Pairing a minibinder with a strand of a LytTR family regulator

An exposed beta strand poses a double chemical problem. Its backbone offers hydrogen bonds only to a well-aligned partner, and that partner must also accommodate the mix of greasy and polar side chains around it. Here the strand belonged to a LytTR family transcriptional regulator from Bacteroidales, and the partner was an 89-residue minibinder. All structures and binding effects were estimated by computation, and confirming them would take experiments.

The target sequence was: MIKVRLERVAYFEADSNYCHVVFINGAKATLLTSLVNIEELLVERFKGDNPMFIRIGKKYIVNRQYIFQINVPRQKLIMTDYVTQGVMEISISKDALKNLKLLYTNI

The starting binder was: EEKLYVYIDDKKYLIREDEDGYMYMSPANDDDDDDDMLTLFPSAKNLVKFLASFIRKGYSLRFTATKNAKKLLKALLIKIYLQLKKESQ

Predicted starting complex, target first:
Amino acid sequence: MIKVRLERVAYFEADSNYCHVVFINGAKATLLTSLVNIEELLVERFKGDNPMFIRIGKKYIVNRQYIFQINVPRQKLIMTDYVTQGVMEISISKDALKNLKLLYTNI
Amino acid sequence: EEKLYVYIDDKKYLIREDEDGYMYMSPANDDDDDDDMLTLFPSAKNLVKFLASFIRKGYSLRFTATKNAKKLLKALLIKIYLQLKKESQ
């Protein structure tokens, strides 16, 4: 198990037997593991309550604190750290983005 | 009844604030608007920087507010002005 500064992770991405860890500064690491294993590690790290990360579809686990824009018609999730003005995009299906958006529509 | 809107080049957006101070901006045209989008800001400061960036790019911004949202609008406009002044120095 590698040590990762979770607060700087933007998202985890599944790729066959590998998981890509993408940091908000654009750095990447690749692990021989599954998103299921990552979810289990996050549950252990947060002692059963994971307020920082959310599973989106089968391919992504995303850090909630970096979500900047949810664009359903363009199928894009835009992420930023709000400080460096760097942005990154993830292509995500309309249905998955609609479900994500529900977290914010009844505030 | 507390409604705050911004128009960016004639496109209307609703601005909301939650109890934790997060700000949200979403298209607010009539119900038949197909622009299904949500933009999130951790604080009013982040929203102000975002709106100021549109002004610097040459977009036209207009605001409307219901009577009970006018104090919020006034505070927001002052912050935008100060942000633009700081960035020009």

The binder's fourth strand and the loop before it ran alongside the target, with binder D36, L38 and L40 making backbone hydrogen bonds to target V72, I70 and F68, respectively. Their side chains reached toward a target helix bearing K101 and Y104. Between them, binder M37 and T39 lay near target Q69. A script chose the replacements, and each trial was built on and compared with the working design, the best found so far.

Trial 1 made R16M/D18N in the binder's second strand. R16 had grazed target Y104 and I107, while D18 had rested against I107. Predicted affinity decreased. M16 found no lasting contact and N18 only brushed Y104, while binder Y24 shifted from target I107 to T105. Losing touch with I107 may have contributed, although binder L38 gained some packing.

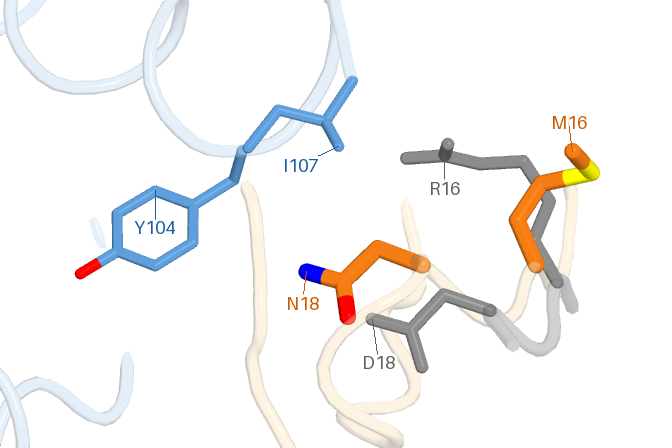
R16M/D18N near target Y104 and I107, with old side chains gray, new ones orange and target residues blue. These views use one predicted model apiece and draw its polar contacts as dashes; the discussion ignores those that don't recur across predictions.

Trial 2 tested D34E/L38I. Loop residue D34 had skimmed target P73, and L38 had leaned on target K101 and Y104. Predicted affinity was higher, and this became the working design. I38 kept the leucine's contacts and added packing against target I70, whereas E34 remained peripheral. Isoleucine branches close to the backbone and suits strands, so it was the likelier contributor, though it was not tested alone.

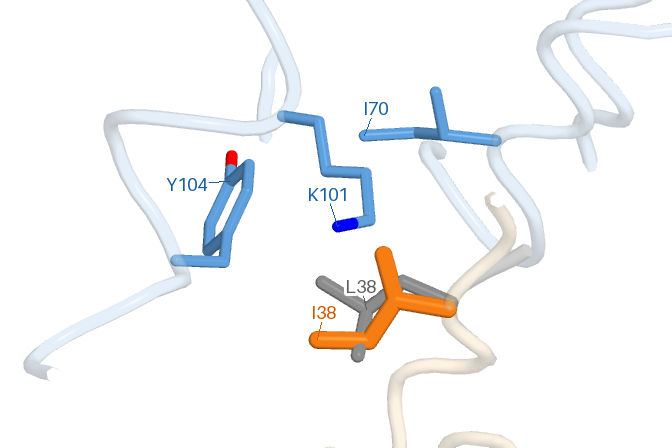
L38I with target I70, K101 and Y104.

Trial 3 introduced D36Y/F50S. D36 had lain against target V72 and formed a salt bridge with K101, while F50, in the binder's first helix, had touched target F68. The variant ranked far worse. No reliable bound arrangement emerged. Tyrosine may have crowded the loop, or serine may have removed aromatic packing that supported the interface.

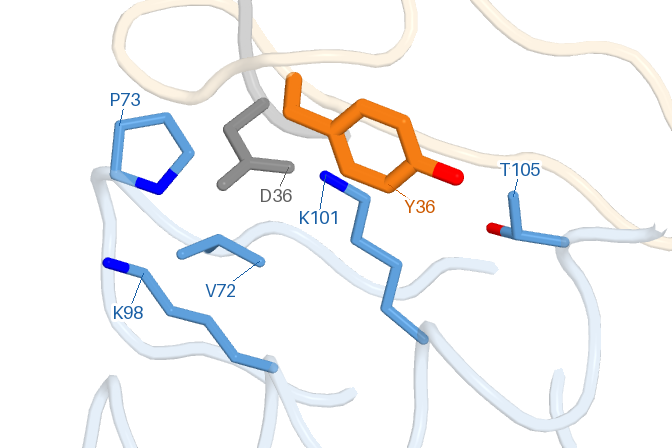
D36Y among target V72, P73, K98, K101 and T105.

In trial 4, D33Y/L40V replaced a loop aspartate that grazed target P73 and the leucine that met target Y104. The pair was computed to be unfavorable. Y33 had no steady partner, while V40 retained the Y104 contact and the backbone bonds to target F68 and Y82. These similar contacts did not reveal which replacement carried the cost.

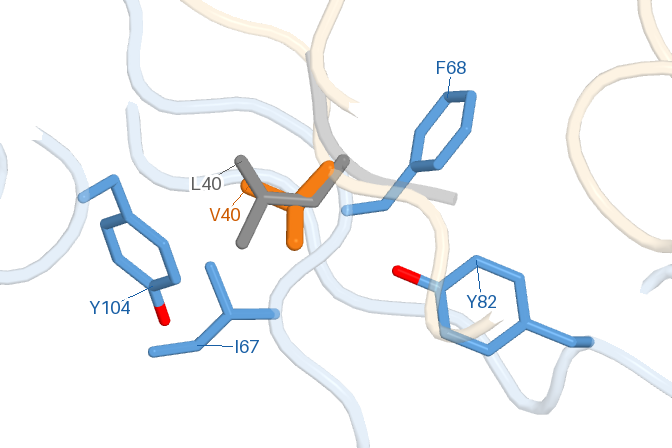
L40V with target I67, F68, Y82 and Y104.

Trial 5, D33N/E34Q, turned the loop acids at the fringe of target P73 into neutral amides. Predicted affinity was lower. N33 lost its faint contact and Q34 kept its own, too small a difference to explain the result.

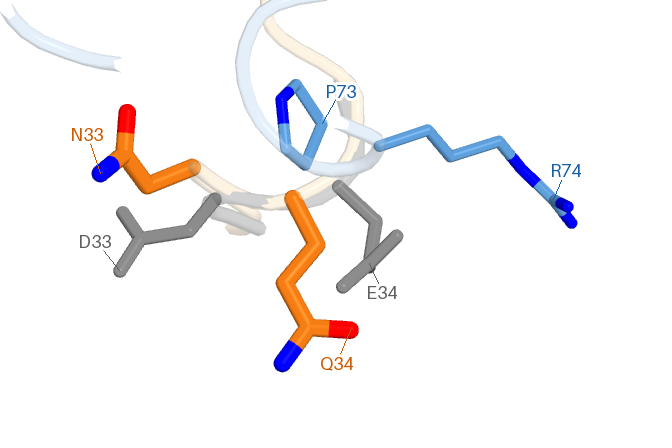
D33N/E34Q near target P73 and R74.

Trial 6 combined E34D/F50W, shortening the acid near target P73 and enlarging the ring against target F68. Predicted affinity was about the same, and the working design stayed. D34 still skimmed P73 and W50 still met F68, suggesting that a larger aromatic could do the same job.

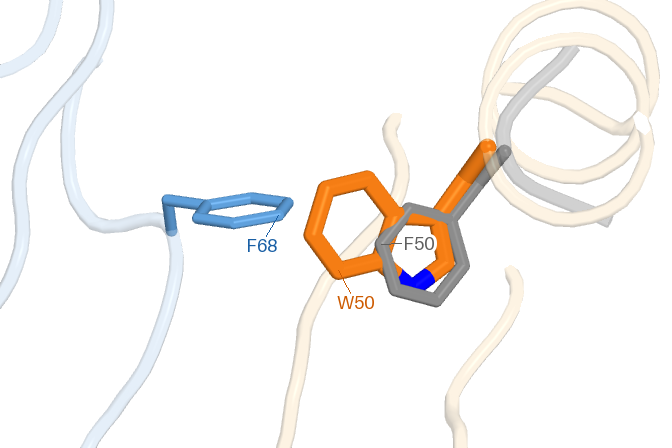
F50W beside target F68.

Trial 7 made E34D/T39G. E34 had lain loosely by target P73, while T39 had touched target F68 and hydrogen-bonded to Q69. The variant was predicted to bind much worse, and it could not be placed with confidence. Since E34D had been tolerated in trial 6, suspicion fell on glycine, which removes the side chain and makes a strand more flexible.

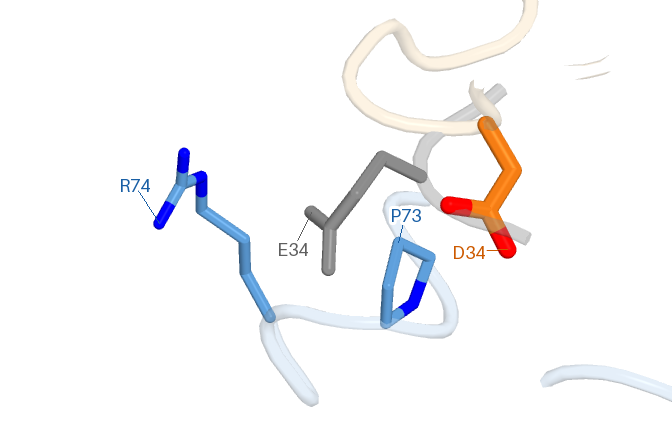
E34D near target P73 and R74, with the variant laid onto the earlier design's pose.

Trial 8, E34K/D36S, reversed the charge near target P73 and replaced the aspartate paired with target K101. It ranked about level and was not kept. S36 lost the salt bridge but preserved the backbone bond and packing with target V72. The bridge therefore seemed dispensable, unless K34 compensated for its loss.

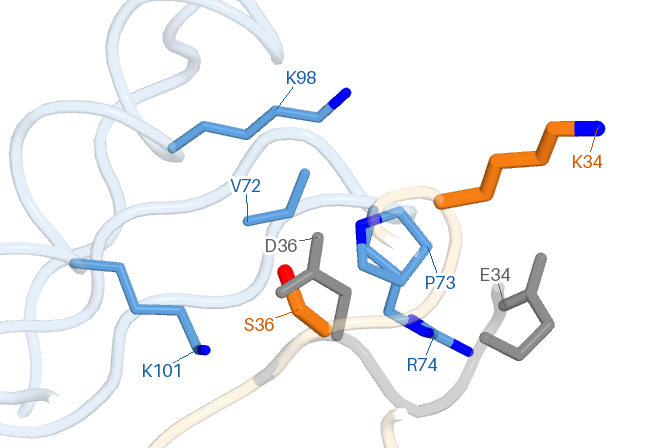
E34K/D36S with target V72, P73, R74, K98 and K101.

Trial 9 brought E34R/M37L. E34 had only a glancing contact with target P73, whereas M37 had stretched across target Q69 and N71. Predicted affinity decreased sharply, and the modelled complex was uncertain. A positive charge at 34 had just been tolerated, so leucine's shape may have fitted this surface poorly, although arginine could not be cleared.

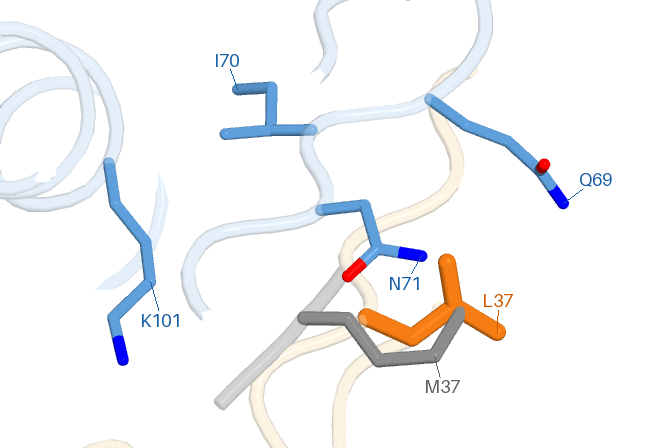
M37L with target Q69, I70, N71 and K101.

Trial 10 used E34R/L40S, changing the same residue near target P73 along with the leucine against target Y104. This was computed to be strongly unfavorable. S40 kept its backbone bonds and added a hydrogen bond to the backbone of target I67, but no longer packed against Y104, and R34 had no stable contact. Binder M37 and I38 also lost packing against target N71 and I70, while binder D18, D20 and Y22 engaged target R64. The new interactions apparently could not repay the lost packing along the strand.

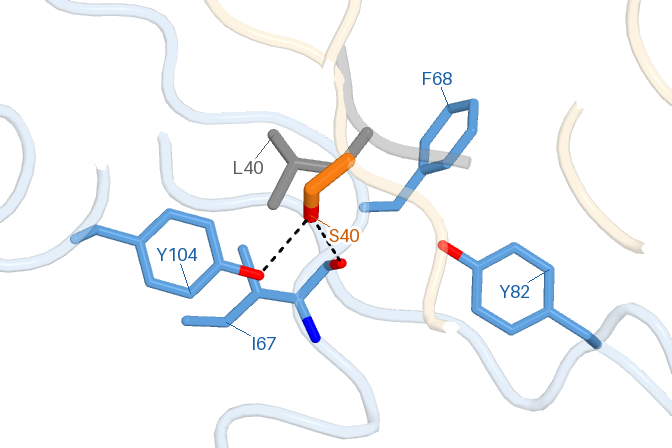
L40S among target I67, F68, Y82 and Y104.

Trial 11 tested R16K/T39D. In the working design, R16 hydrogen-bonded to the backbone of target Y104, and T39 met target F68 and Q69. Predicted affinity was much lower. K16 bonded to the backbone of target I107 instead, and D39 kept threonine's partners. The contacts hardly explained so large a drop, but aspartate's poor strand preference and the cost of partly burying its charge were plausible causes.

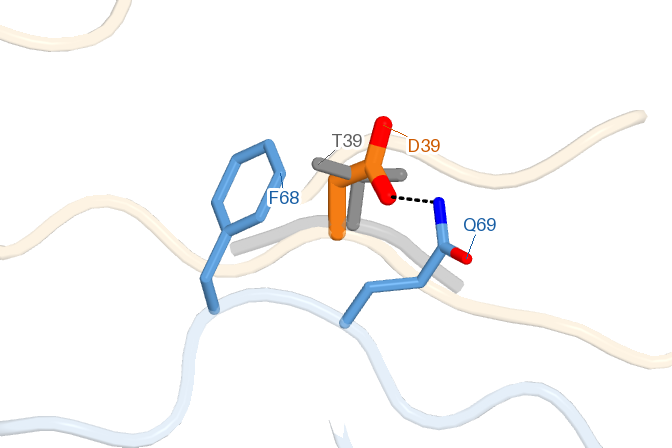
T39D beside target F68 and Q69.

Trial 12 made M37W/T39N, at the strand positions that had covered target F68, Q69 and N71. It ranked far worse. W37 spread over target Q69, I70, N71, R74, K76 and I78, N39 held Q69, and the contacts with target R64 reappeared. However, binder D36 let go of target V72, and binder R16 lost its bond to target Y104. Accommodating tryptophan may have shifted the binder and opened one end of the strand pairing.

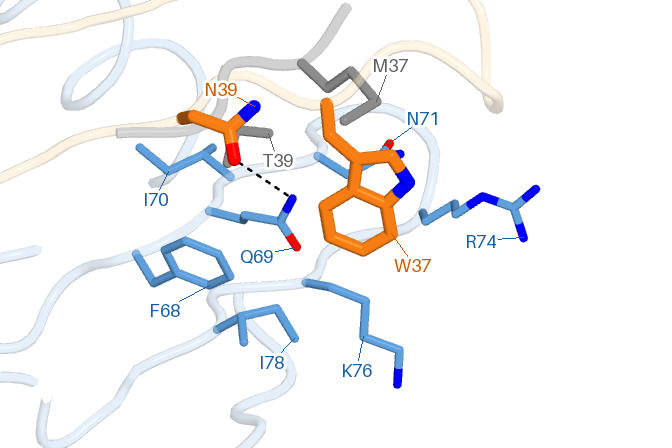
M37W/T39N with target F68, Q69, I70, N71, R74, K76 and I78.

In trial 13, R16Y/L40G altered the arginine bonded to target Y104 and the leucine resting against it. Predicted affinity decreased greatly. No trustworthy structure of the complex resulted. Glycine probably sacrificed both packing and strand rigidity, and tyrosine may have been unable to replace arginine's hydrogen bond.

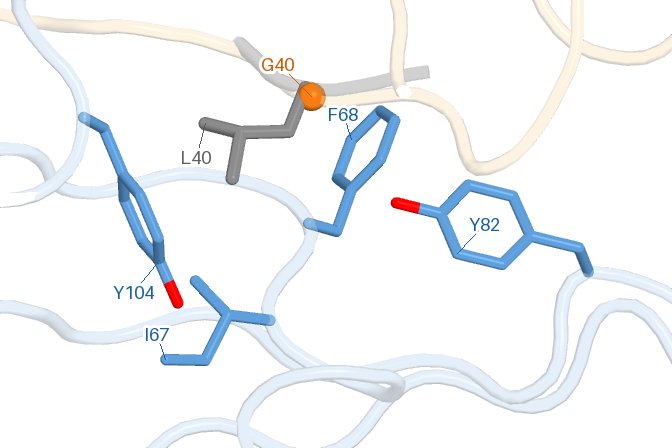
L40G with target I67, F68, Y82 and Y104.

Trial 14 introduced I38K/P42R. I38 had nestled among target I70, K101 and Y104, and P42, just beyond the strand, had touched target Y82. The variant was predicted to bind far worse, with no dependable placement on the target. Lysine would have put a charge into a largely nonpolar site beside K101, while losing proline may have loosened the loop.

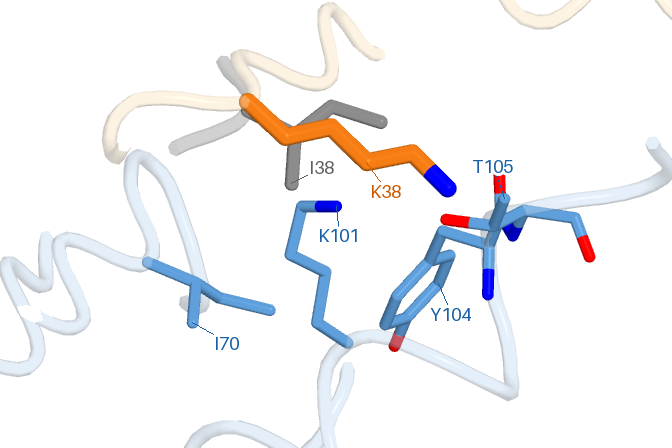
I38K near target I70, K101, Y104 and T105, with the variant laid onto the earlier design's pose.

Trial 15 joined T39N/L40V, where threonine had contacted target F68 and Q69 and leucine had contacted target Y104. Predicted affinity was essentially unchanged, so neither was adopted. N39 lay against Q69 and hydrogen-bonded to it and to the F68 backbone, while V40 touched target I67 and Y104. Both seemed acceptable together, which hinted that their partners had mattered in trials 4 and 12, though opposing effects could have cancelled here.

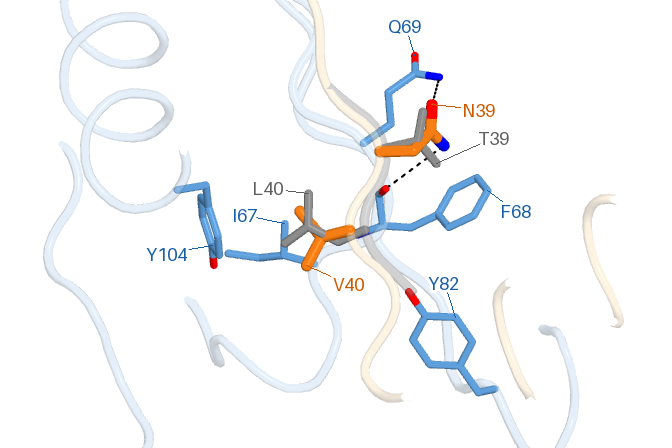
T39N/L40V with target I67, F68, Q69, Y82 and Y104.

Trial 16, E34F/N46M, put hydrophobic residues at loop and helix positions that had lightly touched target P73 and Y82, respectively. The combination was computed to be highly unfavorable. Neither new side chain found a steady partner. Greasy groups left in solvent may have been costly, but the contacts did not account for the size of the effect.

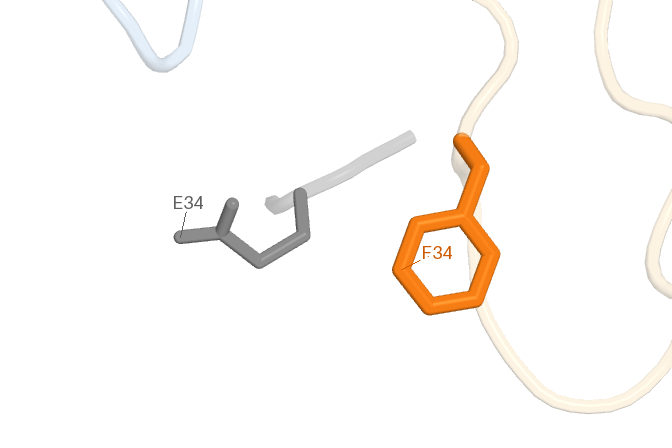
E34F, with the old binder laid onto the new pose and no target residue close enough to draw.

Trial 17 made Y24K/L40Q, at positions in the binder's third and fourth strands that had both pressed against target Y104. Predicted affinity was far lower, and the binding geometry was unresolved. Polar side chains probably dismantled the hydrophobic cover around the Y104 ring, although their separate costs were unknown.

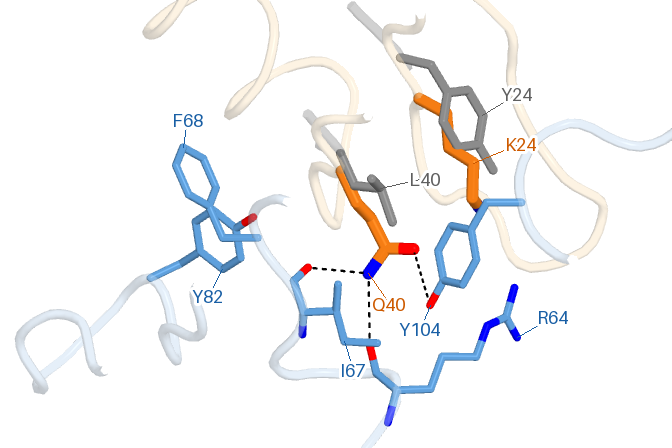
Y24K/L40Q among target R64, I67, F68, Y82 and Y104.

Trial 18 tested D33A/D36V. D33 had brushed target P73, and D36 had engaged target V72 and K101. The variant ranked much worse and yielded no convincing complex. Serine had been tolerated at 36, so the missing salt bridge seemed an insufficient explanation. Branched valine may have distorted the loop, or D33 may have mattered more than its faint contact suggested.

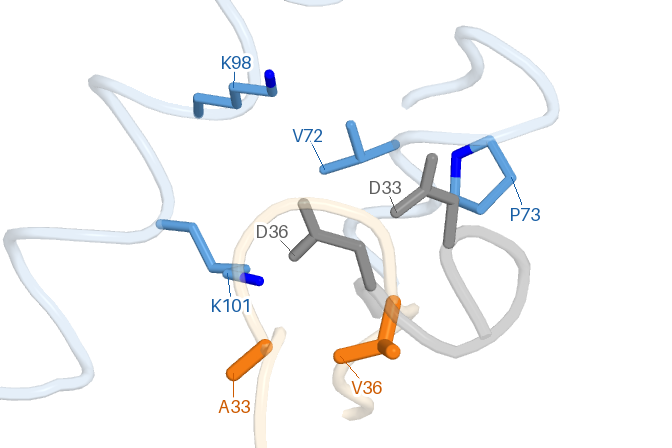
D33A/D36V near target V72, P73, K98 and K101.

Trial 19 combined M37Y/T39N, replacing the methionine across target Q69 and N71 and the threonine against target F68 and Q69. Predicted affinity increased, and both replacements were kept. Y37 rested on N71, while N39 packed against Q69 and hydrogen-bonded to it. Unlike in trial 12, which differed only in having tryptophan at 37, the bonds to target V72 and Y104 survived. Tyrosine's smaller ring plausibly covered the N71 amide without displacing the strand.

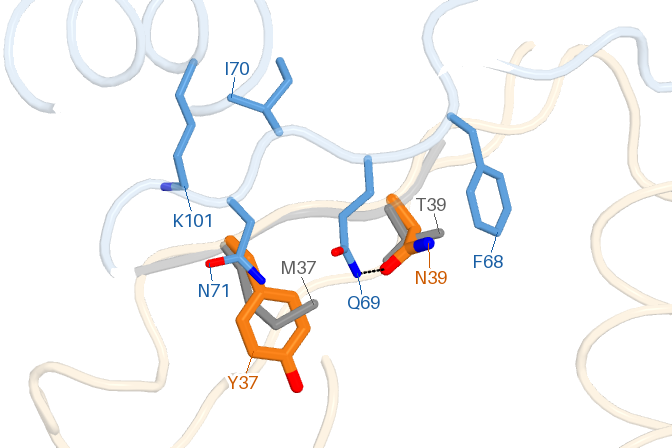
M37Y/T39N with target F68, Q69, I70, N71 and K101.

That design was the best overall. It carried D34E/M37Y/L38I/T39N, ranked better than the start and had a confidently predicted interface.

Its sequence was: EEKLYVYIDDKKYLIREDEDGYMYMSPANDDDDEDDYINLFPSAKNLVKFLASFIRKGYSLRFTATKNAKKLLKALLIKIYLQLKKESQ

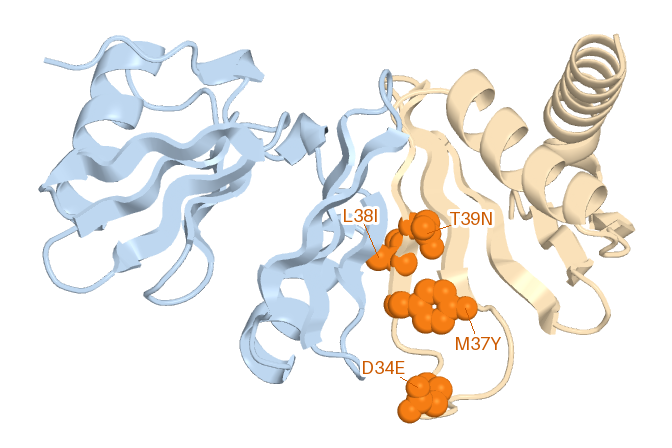
The whole final complex, with the target pale blue, the binder pale orange and side chains that differ from the start as orange spheres.

The predictions favored a binder whose backbone at 36, 38 and 40 stayed paired with target V72, I70 and F68. On one face, they favored hydrophobic cover for target I70 and Y104, supplied by binder I38, L40 and Y24, with R16 bonding to the Y104 backbone. On the other, they favored tyrosine at 37 together with asparagine at 39, against target N71 and Q69. Binder F41 and an aromatic at 50 covered target F68, while binder P42 and N46 met target Y82. Position 36 suited a small polar residue, aspartate or serine.

Because replacements came in pairs, the warnings remained inferences. The predictions disfavored variants with glycine or charge in the pairing strand, polar residues at 40, leucine or tryptophan at 37, and tyrosine or valine at 36, as well as every variant that gave up binder D33 or R16. Extra contacts brought no predicted benefit when the strand's own pairing or packing was lost.